# Nanobody substitutions against a Phocaeicola BACON domain-containing protein

The target was a BACON domain-containing protein from Phocaeicola.

Target sequence: MDVSSSASWSGSASGFSRSGTTVTVAANGSTSSRNCTYTASYGGKSGHVTIHQDGKPADVITYGYIFTLGAVSGDDVVSTGGTVTYSVTSQKITYTNGSETSRSNIGWSASANVSWISAGTNSATVSENPTTSDRSGTITLTQNESGRKLSITVYQDRKVSVDIN

Starting nanobody, numbered sequentially along the chain: QVQLVESGGGLVQAGGSLRLSCAASGFTVSGATAAWYRQAPGKEREWVAAIIGKSDKLRYADSVKGRFTISRDNAKNTVYLQMNSLKPEDTAVYYCNVQYRDSRGTRENYWGQGTQVTVSA

Modelled complex:
């Protein structure tokens, strides 16, 4: 019979559980290392053992993005002008160790490459076409954080002038 | 999944003709708005012609009106640009563009890789 099984053991720490000469170590949920020292006493003598456990690796945080157009209407515009409407899904996804842990809506901006379109985040105003030429312009939506872009091309009829008199 | 492939570009003398093709795969061009754009070196991409989705209206930039004709062959899933009376100013890379709404209602703009048209004096 070895002396360690007959000894009086003392010591404790979070995550360490002793039964006799066996110690069970729980997973360490902290990034900090930890230890537990057990002291054995028998016949007025004592000894100790220290069990050391590493901390867990730090979480790896990564991001994904969703930026899509839904319905678009009014992008075929009569010469007198009109309104283009568009719905947008713009989200950021947080991944912790490769698994999605949250998502949130994030902002975007709108611009147009022509002066006759005034683009907002969900709609644009198209001015009257005073010319006899059909024309085209592009609305660009930019997800602010990711720089991802979506495009809506707007076509507008020319003004047809009929001078009967 | 979605692809637009332009073809039919090349070198042609002024006054000549070319027909560009834009073959679509992964979606159908029927009911979609299709257009041709062009980009000359050092210039911004400019709109050339469009065929408007549901209405099938044809629209042209002034610089090509009367010379170019856009069309769509739904059976071949292909958009065309017939270019007649070509001028050196028409020299550019020509791009096909299609605006398509998928089954979820998501609106997409698809672009081809472009085809070079060179018009010599």
């Amino acid at each position: 019979m070895d002396v360690s099984s007959s000894a009086s053991w003392s010591g404790s720490a979070s995550g360490f559980s002793r039964s006799g000469t066996t110690v069970t170590v729980a997973a360490n949920g902290s990034t900090s290392s930890r230890n537990c020292t057990y002291t054995a006493s028998y016949g007025g003598k004592s000894g100790h053992v220290t069990i050391h456990q590493d901390g867990k690796p730090a979480d790896v945080i990564t991001y994904g993005y969703i930026f899509t157009l839904g319905a678009v209407s009014g992008d075929d515009v009569v010469s007198t002008g009109g309104t283009v409407t568009y719905s947008v899904t713009s989200q950021k996804i947080t991944y912790t160790n490769g698994s999605e842990t949250s998502r949130s809506n994030i902002g975007w901006s709108a611009s147009a490459n022509v002066s006759w379109i005034s683009a907002g985040t969900n709609s644009a105003t198209v001015s009257e076409n005073p010319t006899t030429s059909d024309r085209s312009g592009t609305i660009t939506l930019t997800q602010n954080e990711s720089g991802r872009k979506l495009s809506i091309t707007v076509y507008q009829d020319r003004k047809v002038s009929v001078d009967i008199n | 999944q979605v692809q637009l492939v332009e073809s039919g570009g090349g070198l042609v003398q002024a006054g000549g003709s070319l027909r560009l093709s834009c073959a679509a795969s992964g979606f159908t061009v029927s009911g979609a708005t299709a257009a041709w754009y062009r980009q000359a070196p050092g210039k911004e991409r400019e709109w050339v012609a469009a065929i408007i989705g549901k209405s099938d209206k044809l629209r042209y930039a002034d610089s090509v009106k009367g010379r170019f004709t856009i069309s769509r062959d739904n059976a071949k899933n292909t958009v065309y640009l017939q270019m007649n009376s070509l001028k050196p100013e028409d020299t550019a890379v020509y791009y096909c563009n299609v605006q398509y709404r998928d089954s979820r209602g998501t609106r997409e703009n698809y672009w081809g890789q472009g085809t070079q048209v060179t018009v010599s004096a």

All structures and changes in binding were predicted by a computer model, and none was measured experimentally.

## Step 1: E108L

Leucine replaced the nanobody's Glu108, a CDR3 residue with no consistent target contact. Predicted affinity fell, and the starting design remained the parent sequence. The model could not place the variant reliably, and the contacts did not explain why.

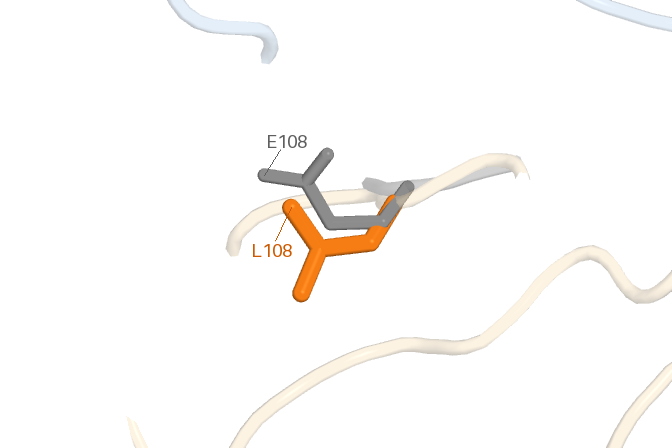
E108L, with the old side chain in gray and the new in orange; target residues, blue in other close-ups, are too distant to appear. The close-ups each come from a single predicted structure, whose polar contacts are dashed; the text follows the consensus of the predictions, so the two can differ.

## Step 2: A50I

Ala50 in CDR2, which rested against the target's Tyr155, became isoleucine. The variant was a far poorer predicted binder and was dropped. No dependable complex emerged, probably because a branched side chain needed more room than the tyrosine ring left.

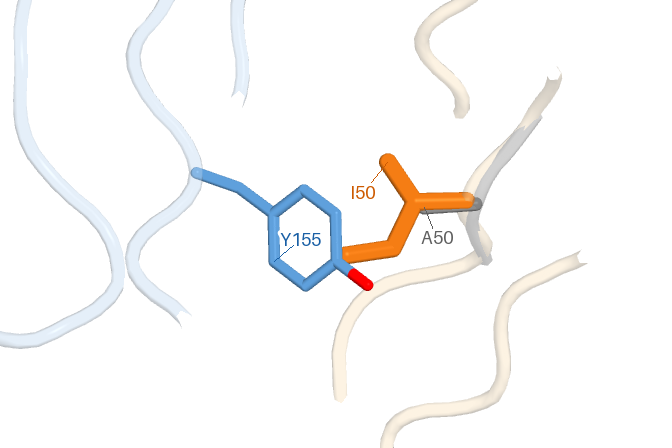
A50I, overlaid on the parent's pose, with target Tyr155.

## Step 3: N97H

Histidine replaced Asn97, which grazed target Thr153 and Tyr155 from the base of CDR3. The predicted effect was positive, and N97H entered the parent sequence. His97 made the same marginal contacts, so the cause was unclear; its ring may have filled the space better while remaining polar.

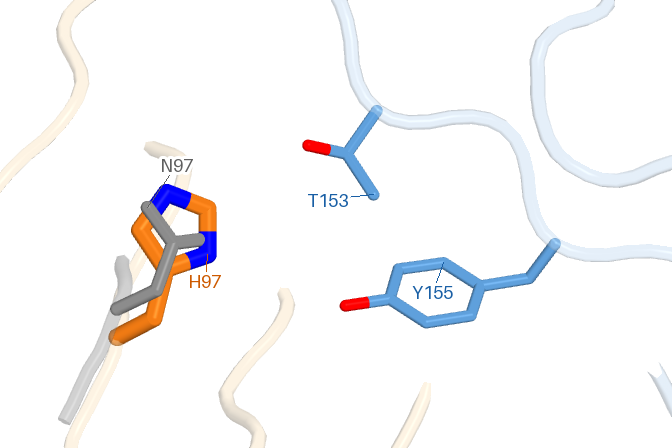
N97H with target Thr153 and Tyr155.

## Step 4: R59Y

Arg59 in CDR2 was changed to tyrosine. It had formed salt bridges with target Asp134 and Asp157, close to the target's like-charged Arg158. Predicted binding was much weaker, and arginine stayed. The variant's placement was uncertain, plausibly because a neutral ring could not pair with the two acidic groups.

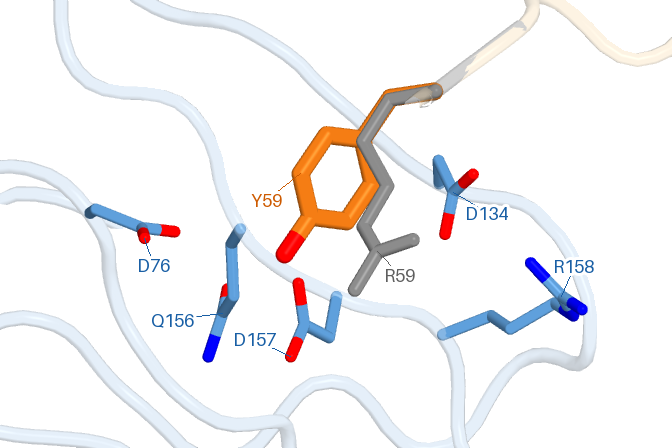
R59Y, overlaid on the parent's pose, with target Asp76, Asp134, Gln156, Asp157 and Arg158.

## Step 5: I52K

Lysine replaced CDR2's Ile52, which lay against target Asp76 and Tyr155. Predicted affinity fell sharply, so the substitution was discarded. The model found no convincing binding mode. Despite the nearby aspartate, a long, charged side chain may have been hard to accommodate beside the tyrosine.

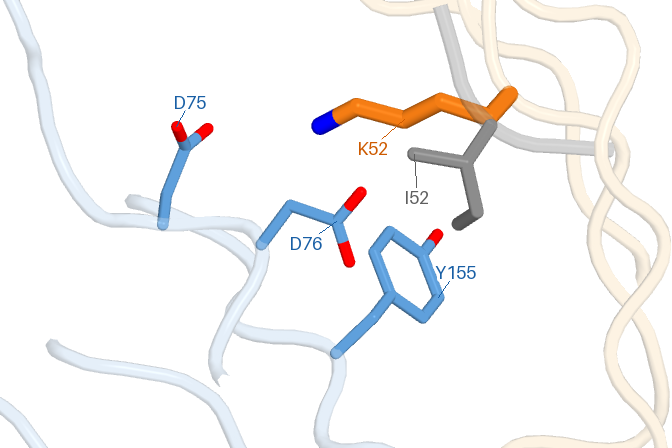
I52K with target Asp75, Asp76 and Tyr155.

## Step 6: A35L

Ala35 in CDR1, in faint contact with target Tyr155, became leucine. By the model, this variant was far less likely to bind, and it was not kept. It had no well-defined position on the target, suggesting crowding near Tyr155, as at binder position 50.

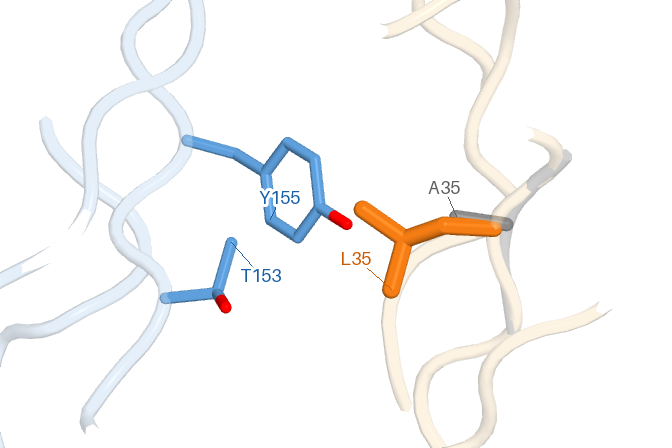
A35L, overlaid on the parent's pose, with target Thr153 and Tyr155.

## Step 7: N109L

Leucine replaced Asn109 in CDR3, which hydrogen-bonded to the backbone of target Ser151. The predicted effect was strongly negative, leaving the parent sequence unchanged. The complex could not be modelled with confidence. A nonpolar side chain may have been a poor neighbor for the strand's polar backbone groups.

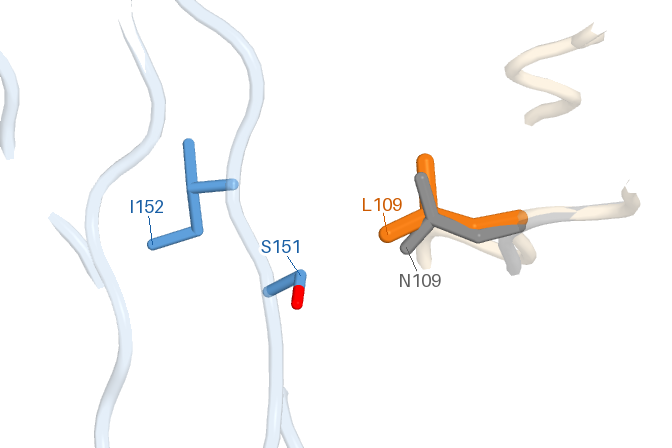
N109L with target Ser151 and Ile152.

## Step 8: H97L

The binder's His97, lightly touching target Thr153 and Tyr155, became leucine. The result was a much poorer predicted binder, so histidine was retained. No reliable arrangement was found. Since asparagine and histidine both outperformed leucine, this site probably favored a polar side chain.

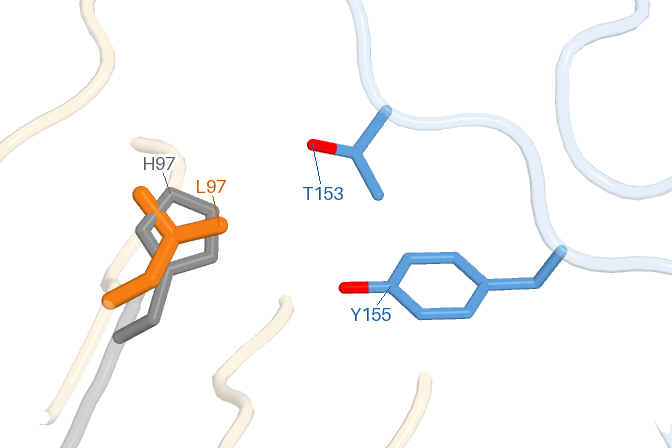
H97L with target Thr153 and Tyr155.

## Step 9: Q99L

Gln99 in CDR3 was exchanged for leucine. It had pressed against target Thr153 and hydrogen-bonded to both its backbone and side chain. Predicted affinity dropped steeply, and glutamine stayed. The model no longer settled on a complex, likely because leucine could supply neither bond.

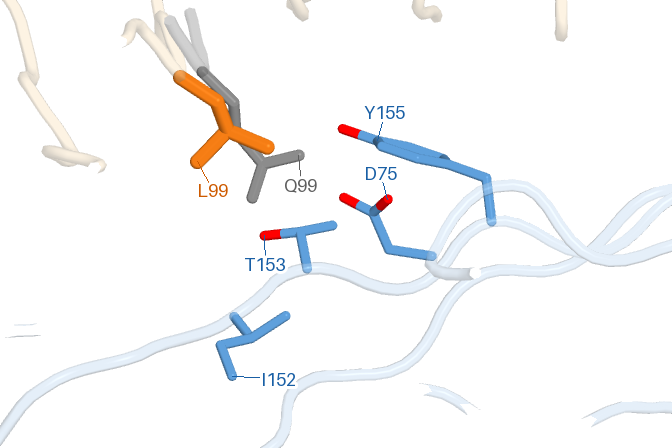
Q99L with target Asp75, Ile152, Thr153 and Tyr155.

## Step 10: L58F and R107K

Phenylalanine replaced CDR2's Leu58, which brushed target Asp134, and lysine replaced CDR3's Arg107, which lay across target Leu69 and Val72 and formed a salt bridge with Asp75. Together they made predicted binding far weaker, and neither was kept.

Phe58 still only brushed Asp134. Lys107 retained the salt bridge and the Val72 contact but lost Leu69. Reduced hydrophobic contact may have mattered, although the two substitutions were not tested separately.

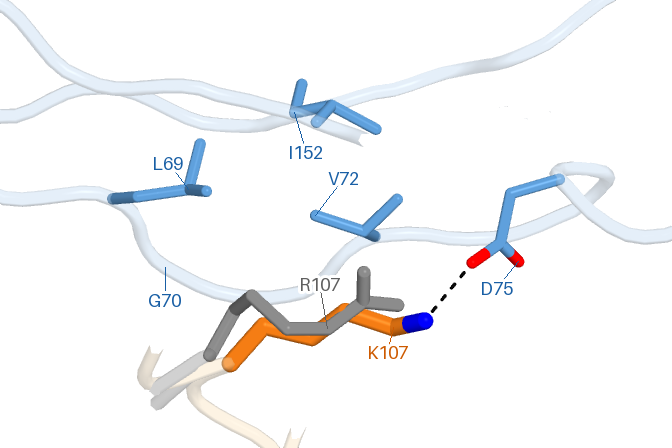
R107K with target Leu69, Gly70, Val72, Asp75 and Ile152.

## Step 11: R107Y

The binder's Arg107, still contacting target Leu69, Val72 and Asp75, next became tyrosine. Predicted affinity rose greatly, and R107Y joined the parent sequence.

Tyr107 covered target Leu69, Val72 and Ile152, formed a backbone-to-backbone hydrogen bond with Gly70, and bonded to the backbone of Thr153. Elsewhere, binder Tyr37 and Gln99 gained hydrogen bonds to target Ser136 and Asp75, respectively. The ring's fit on this hydrophobic patch apparently outweighed the lost salt bridge.

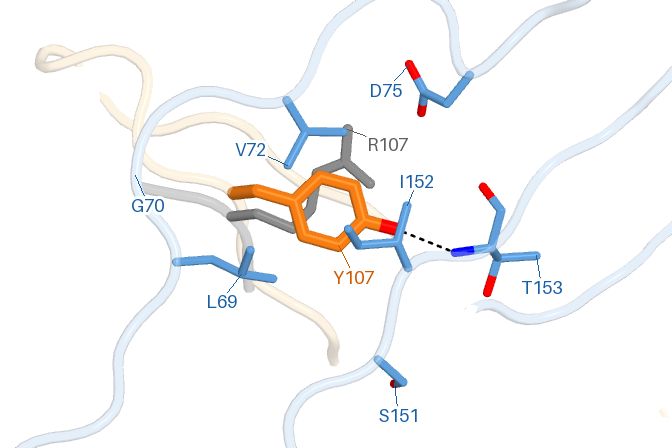
R107Y with target residues including Leu69, Gly70, Val72, Ile152 and Thr153.

## Step 12: A50L and T106M

Binder Ala50, against target Tyr155, became leucine, while CDR3's Thr106, just reaching target Leu69 and Gly70, became methionine. The model judged the variant much less likely to bind, and both substitutions were dropped. Its docking was too uncertain to interpret. Crowding at position 50 would agree with step 2, but T106M could also have contributed.

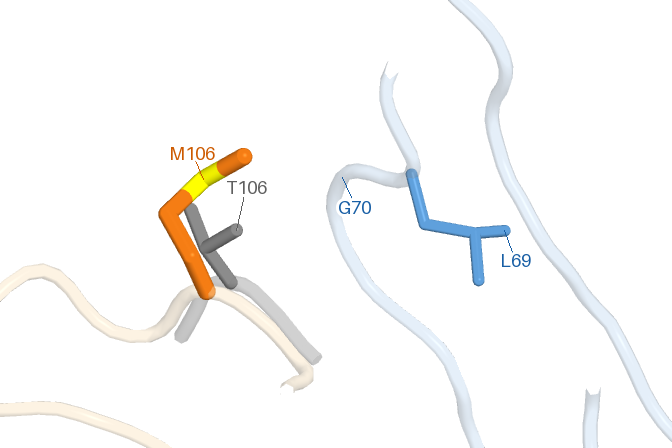
T106M with target Leu69 and Gly70.

## Step 13: I52P and Y107F

Proline replaced binder Ile52, which contacted target Asp76 and Tyr155. Phenylalanine replaced binder Tyr107, which covered the hydrophobic patch and bonded to target Gly70 and Thr153. Predicted binding was about the same, so the parent sequence stood.

Pro52 only skimmed Asp76, and Phe107 held the patch without either hydrogen bond. The bonds that Tyr37 and Gln99 had gained in step 11 also disappeared, while binder Ala35 and Arg59 settled against Tyr155. These gains and losses may have balanced.

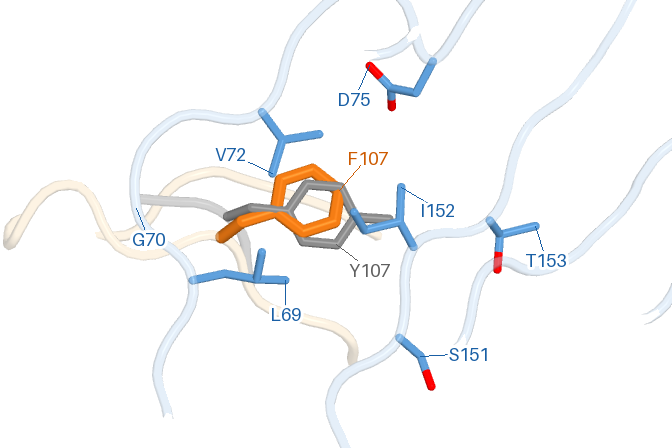
Y107F with target residues including Leu69, Gly70, Val72, Ile152 and Thr153.

## Step 14: N109S

Binder Asn109, hydrogen-bonded to the backbone of target Ser151, was shortened to serine. Predicted affinity hardly moved, and asparagine was kept. Ser109 made no persistent target contact, so the bond appeared dispensable, at least in this parent. The loss in step 7 therefore more likely reflected leucine's bulk or hydrophobicity.

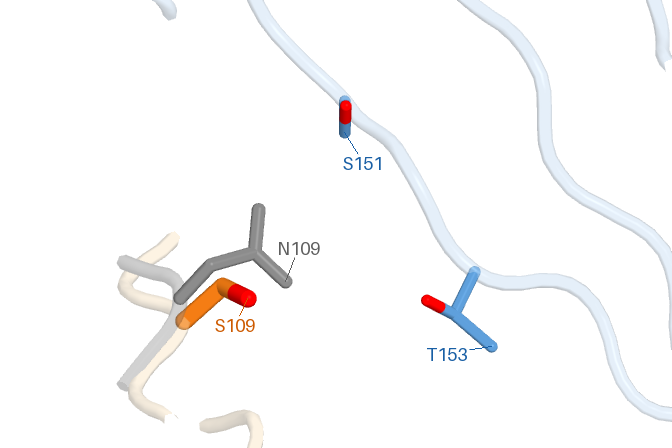
N109S with target Ser151 and Thr153.

## Step 15: A32N and I52S

Asparagine replaced CDR1's Ala32, which had no stable target contact, and serine replaced binder Ile52, which leaned on target Asp76 and Tyr155. The variant was a better predicted binder and became the parent sequence.

Asn32 made no lasting contact either, and Ser52 scarcely reached Asp76. Binder Lys57 and Arg59 gained packing against target Asp157 and Tyr155, respectively, while binder Tyr37 lost its bond to target Ser136. A smaller residue at 52 may have let CDR2 sit closer, but neither substitution could be credited alone.

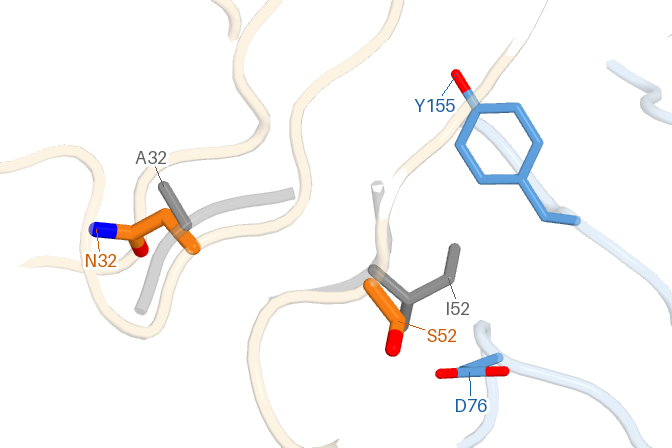
I52S and A32N with target Asp76 and Tyr155.

## Step 16: Y107F

Binder Tyr107, on the hydrophobic patch and bonded to target Gly70 and Thr153, became phenylalanine, this time alone. The predicted effect was roughly neutral, and tyrosine remained.

Phe107 kept its contacts with target Leu69, Val72 and Ile152 but lost both hydrogen bonds, and binder Gln99 lost its bond to target Asp75. Binder Ala35 and Arg59 gained contacts with target Tyr155 and Gln156, respectively, and binder Gly105 formed a backbone hydrogen bond with target Ala71. The aromatic ring thus seemed more important than its hydroxyl.

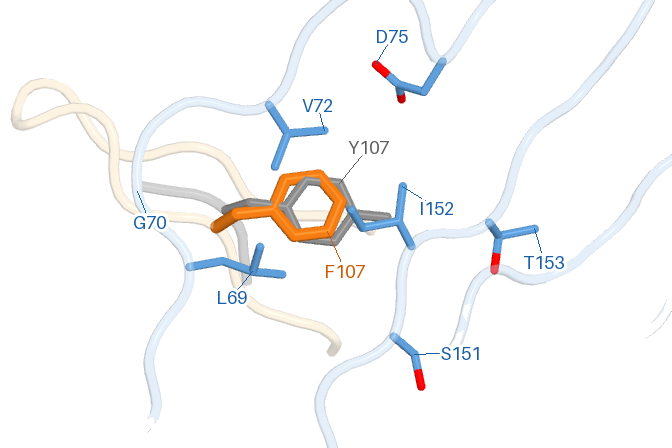
Y107F with target residues including Leu69, Val72, Asp75, Ile152 and Thr153.

## Final design: A32N, I52S, N97H and R107Y

The best design came from step 15 and was a far better predicted binder than the start, with a confidently modelled interface.

Final sequence: QVQLVESGGGLVQAGGSLRLSCAASGFTVSGNTAAWYRQAPGKEREWVAAISGKSDKLRYADSVKGRFTISRDNAKNTVYLQMNSLKPEDTAVYYCHVQYRDSRGTYENYWGQGTQVTVSA

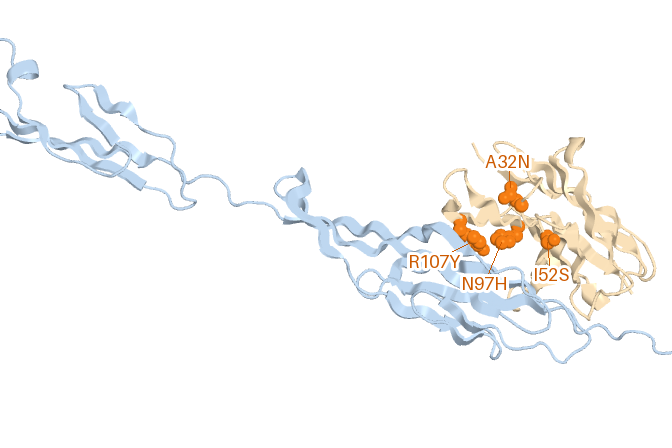
The final complex, with the target in pale blue, the nanobody in pale orange and the substituted side chains as orange spheres.

## What the predictions favored

The clearest preference was for an aromatic residue at binder position 107, covering target Leu69, Val72 and Ile152. Tyrosine and phenylalanine served about equally.

Target Tyr155 formed another center of contact, met by binder Thr33, Tyr37, Trp47, Ala50 and Arg59. Around it, the predictions favored small residues: alanine at binder positions 35 and 50, and serine at 52 when paired with Asn32.

The remaining preferences were mostly polar. Binder Lys57 and Arg59 paired with target Asp157, Arg59 also with Asp76, and binder Arg101 with target Asp75, though only Arg59 was varied. Along the target strand from Ser151 to Tyr155, the model favored binder His97, a hydrogen-bonding Gln99, and asparagine or serine at 109.

The predictions argued against bulky aliphatic residues at 35 or 50, lysine at 52, tyrosine in place of Arg59, and leucine at 97, 99, 108 or 109. Added hydrophobic surface appeared useful only where the target offered a matching patch and room to reach it.